The target is a phytochrome sensor protein from Pseudomonadota.

Target sequence: MTDEAIQVADFLKAHPDFLIKNPGILAFIKLPEQSTGNVASLHERQVQTMREKVKSLEHRVVEMTHAAVENQAIIDNLQSITRTLLTVKNSADLPTVLVDAIKKKFVVPMVRLQLWSEDNSAASNSDKTLIDGMKSLYCGFSENAPTLSVFQGEEVAPRSVVLIPLRIGASPVTFGCLGFGSPDKDRFSPTLETDFLNTLAETACAALSRLQNTQS

Starting minibinder sequence: GPTAEELIEQFREALEGGNISAISVEQPKELLRLLREADEETKQEAIDVLEEVYERMKRMGFRRR

Backbone model:
């Protein structure tokens, strides 16, 4: 053996995965057919591993494509709700139009709206203070929610909820609360990504702020 | 068009910035096409990032259970 051959052998012993990680080198290596199964088995396992990776990539792409189609449908529904709200001529109709649109487009079992200015509001001053203290929407289990006053009167207690503090712009004071509720604990679980909920919350705040600006 | 590495980075930026909802139907398909010629390391990076993106997309707030 030459000194170069010894160095190559020592390198390969020190890096047992080198040939696996460098498959282009394997194309130039000729192996005897009477080799023990280890080397032929390595080549077969490399081919099988690559085939499995390609199949896994294809499966992931199909899954993501389906998820992206579903996300586009949600975006389309948010845009439809926005267009509907923009066409409302009498701002007094906005609460009903918004609640009905959310229920129908997103199949939400319980959608409730409390506006602090309404005489029949069930919210106590302590409930309003709790909503005022929210920095962002709440999405999670009902038992951990700041308050459930928005859902008073529902036949079934929600097990998971979204609570949206309604504000004009950056105001620290809310003018109401919009609530989504479900008897299914997993519908509004605390692990949900809230991208679409935040967009809907912003749209709802903007639309309902028209009620706060009217003097008629 | 974009390289495989550029698309992987776009997906990572979406993960970091919370902009998962902006991922189009076409981006994963284009990545798969580009990966057929990519090396093993790039394929593995793509698998890892696509799995994480998919798991977060499944958790979007209006999906029915």
């Amino acid at each position: 053996m030459t000194d170069e051959a010894i160095q190559v052998a020592d390198f390969l012993k020190a890096h047992p995965d080198f040939l696996i990680k460098n498959p282009g080198i394997l194309a130039f290596i000729k192996l005897p057919e009477q080799s023990t199964g280890n080397v032929a088995s390595l080549h077969e396992r490399q081919v099988q591993t690559m085939r499995e990776k390609v199949k896994s990539l294809e499966h992931r792409v199909v899954e993501m494509t389906h998820a992206a189609v579903e996300n586009q449908a949600i975006i389309d529904n948010l845009q439809s709700i926005t267009r509907t709200l923009l066409t409302v001529k009498n701002s007094a109709d906005l609460p009903t139009v918004l609640v009905d649109a959310i229920k129908k487009k997103f199949v939400v079992p319980m959608v409730r709206l409390q506006l602090w200015s309404e005489d029949n509001s069930a919210a106590s001053n302590s409930d309003k203070t709790l909503i005022d203290g929210m920095k962002s929407l709440y999405c999670g289990f009902s038992e951990n929610a700041p308050t459930l006053s928005v859902f008073q009167g529902e036949e079934v207690a929600p097990r998971s909820v979204v609570l949206i503090p309604l504000r004009i712009g950056a105001s620290p004071v809310t003018f109401g609360c919009l609530g989504f509720g479900s008897p299914d604990k997993d519908r509004f679980s605390p692990t949900l990504e809230t991208d679409f909920l935040n967009t809907l919350a912003e749209t709802a705040c903007a639309a309902l702020s028209r009620l706060q600006n009217t003097q008629s | 068009g974009p390289t495989a590495e550029e698309l992987i980075e776009q997906f990572r930026e979406a993960l970091e910035g919370g902009n998962i909802s902006a991922i189009s139907v076409e981006q994963p398909k284009e990545l798969l096409r580009l990966l057929r010629e990519a090396d093993e390391e790039t394929k593995q990076e793509a698998i890892d990032v696509l799995e994480e993106v998919y798991e977060r997309m499944k958790r979007m707030g209006f999906r029915r259970r």

All structures and outcomes here come from computation, not from measurement.

## Mutant 1: positions 22 and 29

The starting design, our first reference, receives tyrosine in place of Ala22 and glutamine in place of Lys29. Ala22, in a loop, has no steady target contact, while Lys29, in the second helix, grazes the target's Val61 and Thr65.

The predicted verdict is a gain, and this mutant becomes the reference. Tyr22 packs against the target's Ile75, while Gln29 remains peripheral. The added hydrophobic contact is the likelier cause, though neither change is tested alone.

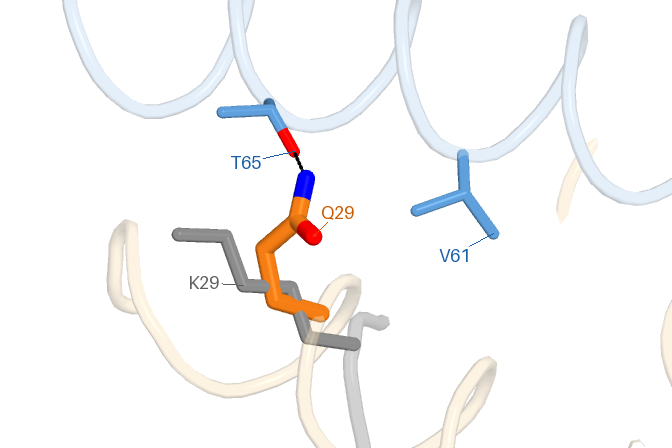
Glutamine in place of Lys29 near the target's Val61 and Thr65, with the old side chain gray, the new one orange and target residues blue. Only one of the repeated predictions is pictured each time, with dashes for its possible hydrogen bonds; only those that persist from model to model count as bonds in the text.

## Mutant 2: position 21

The change is glycine in place of Ser21, a loop residue resting on the target's Asp195 and Phe196.

This mutant shows a large gain in predicted affinity and becomes the reference. The backbones of both Gly21 and its neighbor Ile20 now hydrogen-bond to the target's Asp195. Glycine, small and flexible, probably lets the loop settle where these bonds can form.

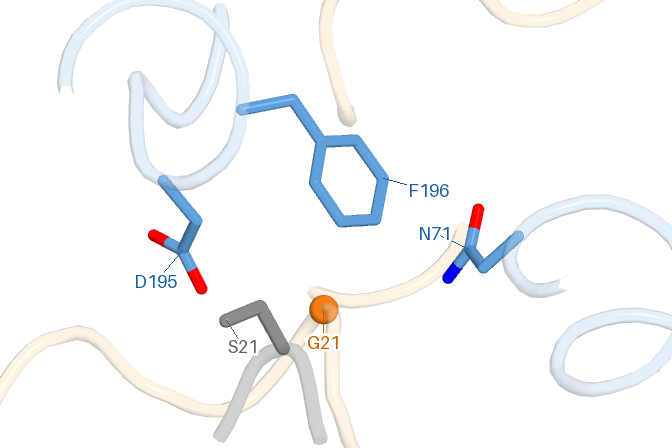
Glycine in place of Ser21, with the target's Asn71, Asp195 and Phe196.

## Mutant 3: position 62

Next comes valine in place of Phe62, which extends from the binder's terminal loop to the target's Ile74, Phe106, Phe180, Phe196, Leu197 and Leu200.

Under this change, predicted affinity goes down, and the reference stands. Val62 no longer reaches the target's Phe180 or Leu200. It is still hydrophobic, but apparently too short to fill this pocket.

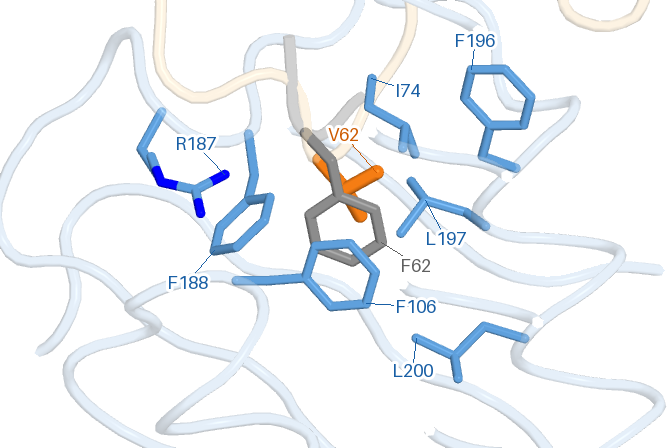
Valine in place of Phe62, with target residues including Ile74, Phe106, Phe196 and Leu200.

## Mutant 4: position 51

This mutant has lysine in place of Glu51, a third-helix residue that only brushes the target's Arg60.

The change makes for an essentially unchanged binder in the prediction, and it is not kept. Lys51 packs against the target's Arg60 despite their like charges, while the binder's Tyr54 loses touch with that arginine. Charge here seems to matter little, perhaps because long side chains can turn their tips toward water.

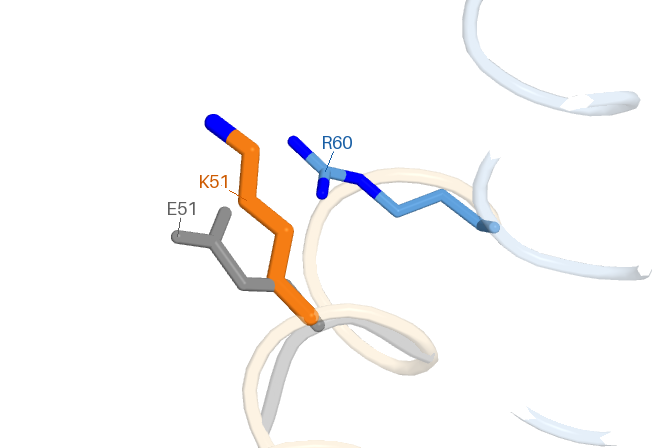
Lysine in place of Glu51, beside the target's Arg60.

## Mutant 5: position 23

The change is lysine in place of Ile23, a loop residue in marginal contact with the target's Ala68.

It is a large loss for predicted binding and is discarded. Lys23 finds no steady partner. The binder also loses the backbone bonds from Ile20 and Gly21 to the target's Asp195, and a hydrogen bond from Tyr22 to the target's Thr199. Ile23 may therefore hold the loop in shape, a role its own slight contact would not reveal.

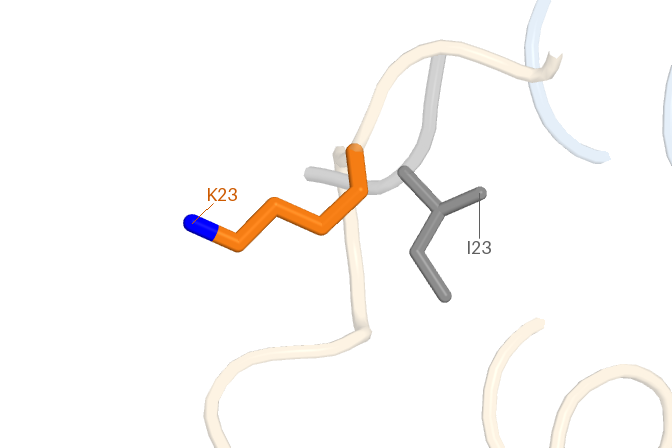
Lysine in place of Ile23, with no target residue close enough to be drawn.

## Mutant 6: positions 20 and 59

Here the binder carries lysine in place of both Ile20 and Arg59. Ile20 bonds through its backbone to the target's Asp195. Arg59, ending the third helix, makes a salt bridge and a backbone hydrogen bond with the target's Glu193.

The computed verdict is a large loss, so the reference stays. Lys20 forms salt bridges with the target's Glu193 and Asp195, but Lys59 keeps only its backbone bond. The binder's Arg56 also loses its bridge to Glu193, and Gly21 its bond to Asp195. The new charge pairs seem a poor exchange for the existing network, though either change could be responsible.

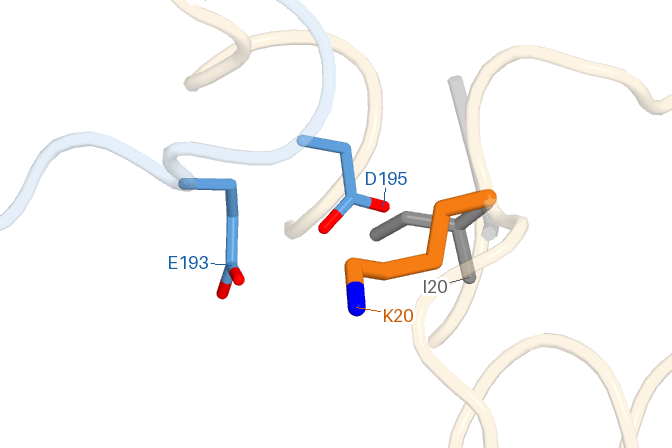
Lysine in place of Ile20, with the target's Glu193 and Asp195.

## Mutant 7: positions 22, 60, 61 and 62

This mutant has arginine in place of Tyr22, leucine in place of Met60, lysine in place of Gly61 and arginine in place of Phe62, all in loops. On the target, Tyr22 touches Ile75, Phe196 and Thr199, and Met60 touches Asn71, Glu193, Asp195 and Phe196. Gly61 pairs with the backbone of the target's Glu193, and Phe62 fills the pocket.

The mutant shows a large loss in predicted affinity and is dropped. No reliable bound arrangement emerges, so its contacts cannot be read. Putting charges where aromatic rings meet hydrophobic surface is a plausible cause, but no change is isolated.

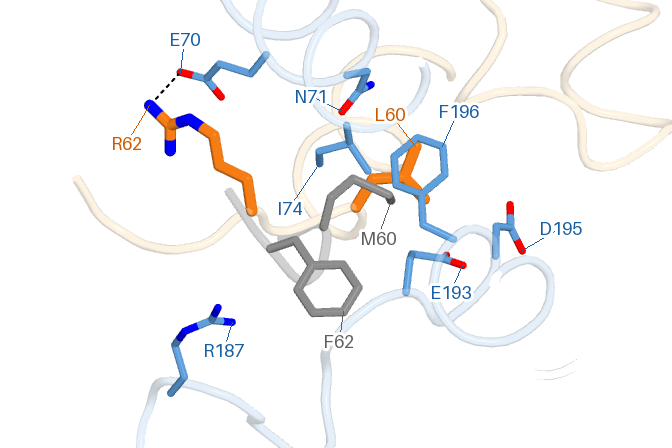
Arginine in place of Phe62 and leucine in place of Met60, with target residues including Ile74, Glu193 and Phe196.

## Mutant 8: positions 32, 44, 51 and 60

The changes are lysine in place of Leu32, aspartate in place of Gln44, lysine in place of Glu51 and leucine in place of Met60. Leu32, in the second helix, lies against the target's Leu57, Glu58 and Val61. Gln44, in the third, hydrogen-bonds to the target's Lys53. Glu51 skims the target's Arg60, and Met60 sits by its Asn71, Glu193, Asp195 and Phe196.

Under these changes, predicted affinity goes up, and all are carried into a new reference. Asp44 forms a salt bridge with the target's Lys53, and the binder's Gln29 gains a hydrogen bond to the target's Thr65. Lys32 keeps only the Val61 contact, Leu60 gives up Asn71, and Lys51 again lies against Arg60. The salt bridge is an attractive explanation, but only Lys51 has been tried alone, with little effect.

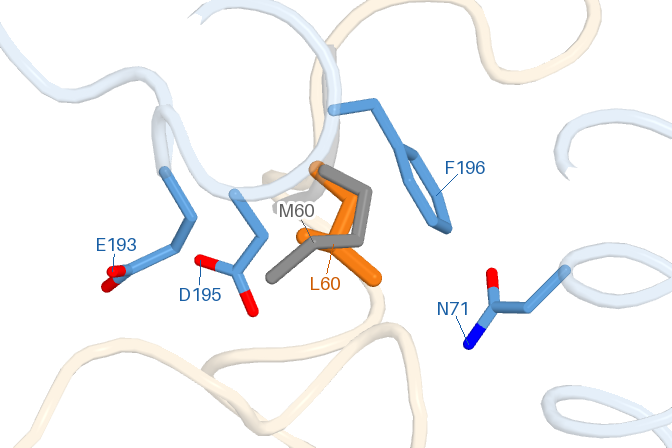
Leucine in place of Met60, with the target's Asn71, Glu193, Asp195 and Phe196.

## Mutant 9: positions 54 and 59

The third helix receives glutamate in place of Tyr54 and glutamine in place of Arg59. Tyr54 lies on the target's Glu63 and Ala67, while Arg59 binds its Glu193 and the backbone of its Thr191.

The pair makes for a worse binder in the prediction and is not adopted. Glu54 forms a salt bridge with the target's Arg60, but sits near the like-charged Glu63 and leaves Ala67. Gln59 retains only the backbone bond to Glu193. Charge repulsion and the lost arginine contacts may both contribute.

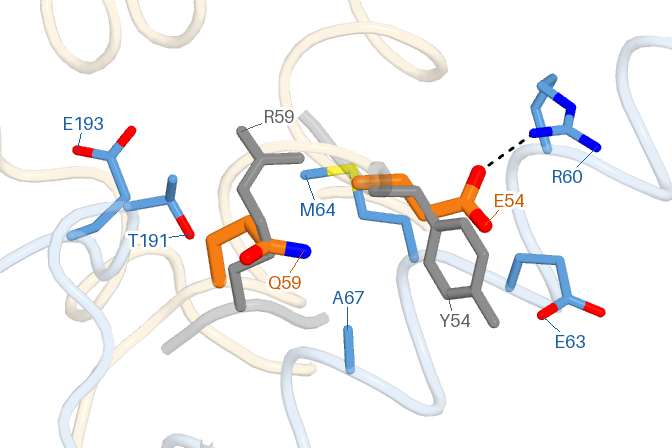
Glutamate in place of Tyr54 and glutamine in place of Arg59, with target residues including Arg60, Glu63 and Glu193.

## Mutant 10: positions 29, 44, 54 and 62

This mutant has phenylalanine in place of Gln29, leucine in place of Asp44, isoleucine in place of Tyr54 and tryptophan in place of Phe62. On the target, the old residues respectively bond to Thr65, pair with Lys53, rest on Glu63 and Ala67, and occupy the pocket.

The combination is a large loss for predicted binding, and the reference holds. Phe29 and Leu44 replace polar bonds with simple packing, and Ile54 shifts toward the target's Arg60 and Met64. Trp62 reaches the target's Phe188 and Leu192 but leaves Ile74 and Phe196. The added hydrophobic surface apparently fails to repay the lost bonds and altered fit.

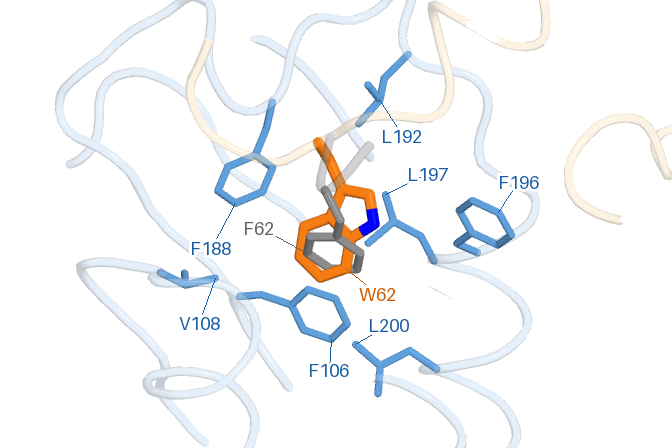
Tryptophan in place of Phe62, with target residues including Phe106, Phe188, Leu192 and Phe196.

## Mutant 11: positions 18 and 57

The changes are asparagine in place of Gly18, a loop residue just touching the target's Asp195, and phenylalanine in place of Met57, which packs from the third helix onto the target's Met64 and Ala67.

The predicted verdict is a large loss, and neither is kept. Asn18 stays marginal and Phe57 keeps the same partners, although the binder's Phe11 loses contact with the target's Met64. These small differences do not explain so large an effect.

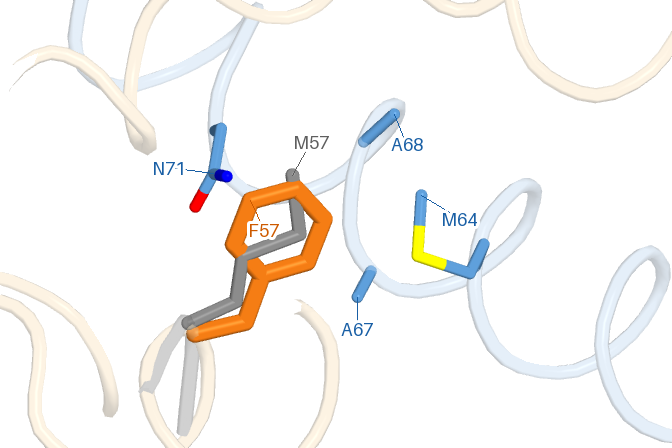
Phenylalanine in place of Met57, with the target's Met64, Ala67, Ala68 and Asn71.

## Mutant 12: position 56

The change is tryptophan in place of Arg56, a third-helix residue that forms a salt bridge with the target's Glu193.

The mutant shows a large loss in predicted affinity and is set aside. Trp56 packs against the target's Glu193 and Asp195 but cannot pair with their charges. The binder's Ile20 and Gly21 lose their bonds to Asp195, and Tyr22 leaves the target's Ile75. The bulky ring probably displaces the neighboring loop as well as removing the bridge.

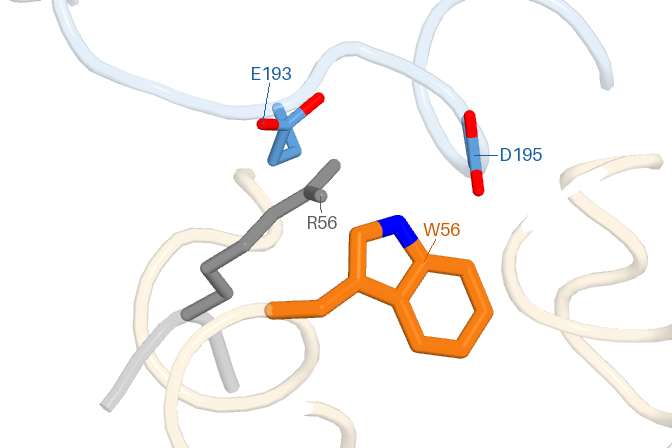
Tryptophan in place of Arg56, with the target's Glu193 and Asp195.

## Mutant 13: positions 21 and 54

Here the binder has leucine in place of Gly21 and tryptophan in place of Tyr54. Gly21 bonds to the target's Asp195, and Tyr54 rests on its Glu63 and Ala67.

Under these changes, predicted affinity falls sharply, leaving the reference as it is. Leu21 packs against the target's Asn71, Ile74, Ile75 and Phe196 but loses the backbone bond, and the binder's Tyr22 parts from the target's Asp195, Phe196 and Thr199. Trp54 trades Ala67 for Met64. As with mutant 2, the result suggests that a side chain at position 21 hinders the loop, although Trp54 may share the cost.

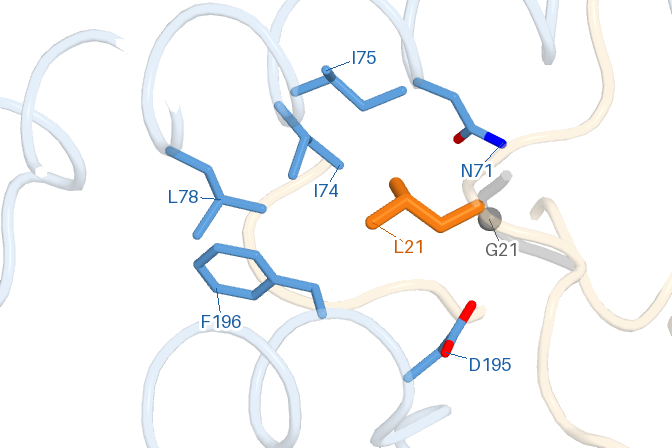
Leucine in place of Gly21, with target residues including Asn71, Ile75, Asp195 and Phe196.

## Mutant 14: positions 44, 50, 54 and 64

This mutant has alanine in place of Asp44, glutamine in place of Leu50, leucine in place of Tyr54 and asparagine in place of Arg64. From the third helix, Asp44 pairs with the target's Lys53, Leu50 packs on its Arg60 and Met64, and Tyr54 meets its Glu63 and Ala67. Arg64, in the terminal loop, makes a backbone bond with the target's Glu70.

The set makes for a much worse binder in the prediction and is not retained. Ala44 and Asn64 have no steady contacts, Leu54 trades Ala67 for Met64, and Gln50 keeps its partners but brings a polar group against the methionine. Several costs may be adding up.

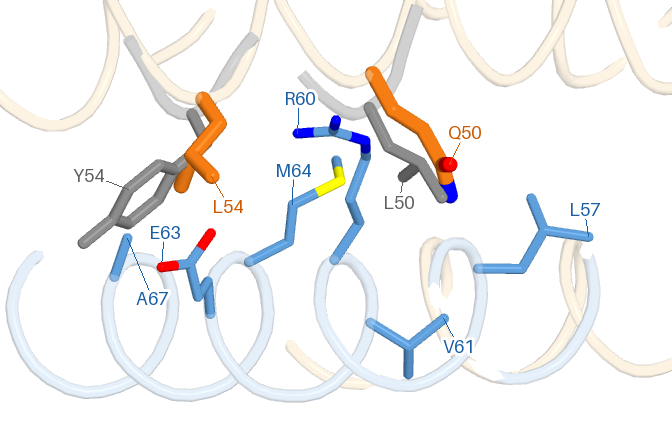
Glutamine in place of Leu50 and leucine in place of Tyr54, with target residues including Arg60, Glu63, Met64 and Ala67.

## Mutant 15: positions 28, 40, 53 and 59

The changes are leucine in place of Pro28, aspartate in place of Glu40, histidine in place of Val53 and glutamine in place of Arg59. Pro28 and Val53, on separate helices, both touch the target's Met64. Glu40 pairs with the target's Lys53, and Arg59 binds its Thr191 and Glu193.

Together they are a loss for predicted binding, and the reference remains. Leu28, Asp40 and His53 preserve their predecessors' contacts, whereas Gln59 again loses the salt bridge and the bond to Thr191. As in mutant 9, removing the arginine is a likely but unproven cause.

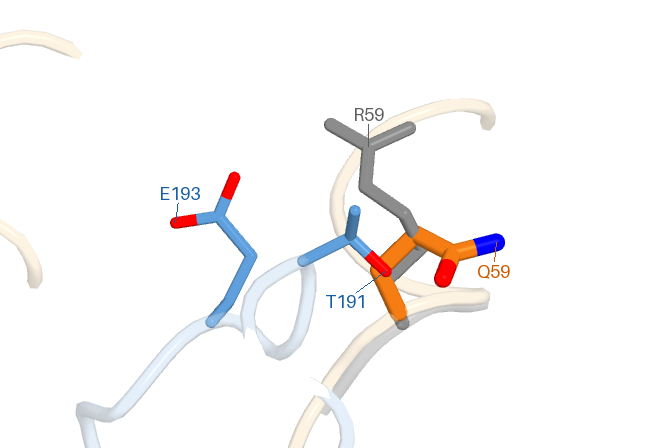
Glutamine in place of Arg59, with the target's Thr191 and Glu193.

## What the predictions favor

The best design is mutant 8, which has a confidently modelled interface and is predicted to bind far better than the start. It carries Gly21, Tyr22, Gln29, Lys32, Asp44, Lys51 and Leu60.

Final sequence: GPTAEELIEQFREALEGGNIGYISVEQPQELKRLLREADEETKDEAIDVLKEVYERMKRLGFRRR

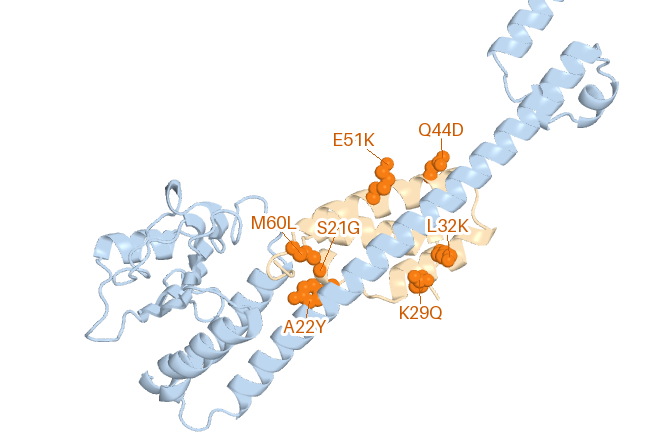
The final complex, with the target pale blue, the binder pale orange and side chains that differ from the start as orange spheres.

The predictions favor phenylalanine at binder position 62, filling the pocket lined by the target's Ile74, Phe106, Phe196, Leu197 and Leu200. Around the target's Glu193 and Asp195, they favor a precise polar fit: glycine at binder position 21 for backbone bonding, isoleucine at 23 to support that loop, and arginine at 56 and probably 59.

Evidence from combined changes also supports the binder's Tyr22 against the target's Ile75 and Thr199, Tyr54 against its Glu63 and Ala67, and an acidic residue at 44 facing its Lys53. Binder position 51 tolerates either charge.

The changes to avoid are a small side chain at 62, a charge at 23, a large ring at 56 and, probably, bulk at 21 or a charge in the pocket. New contacts seldom appear to help when they displace the binder's backbone bonds to the target's Asp195.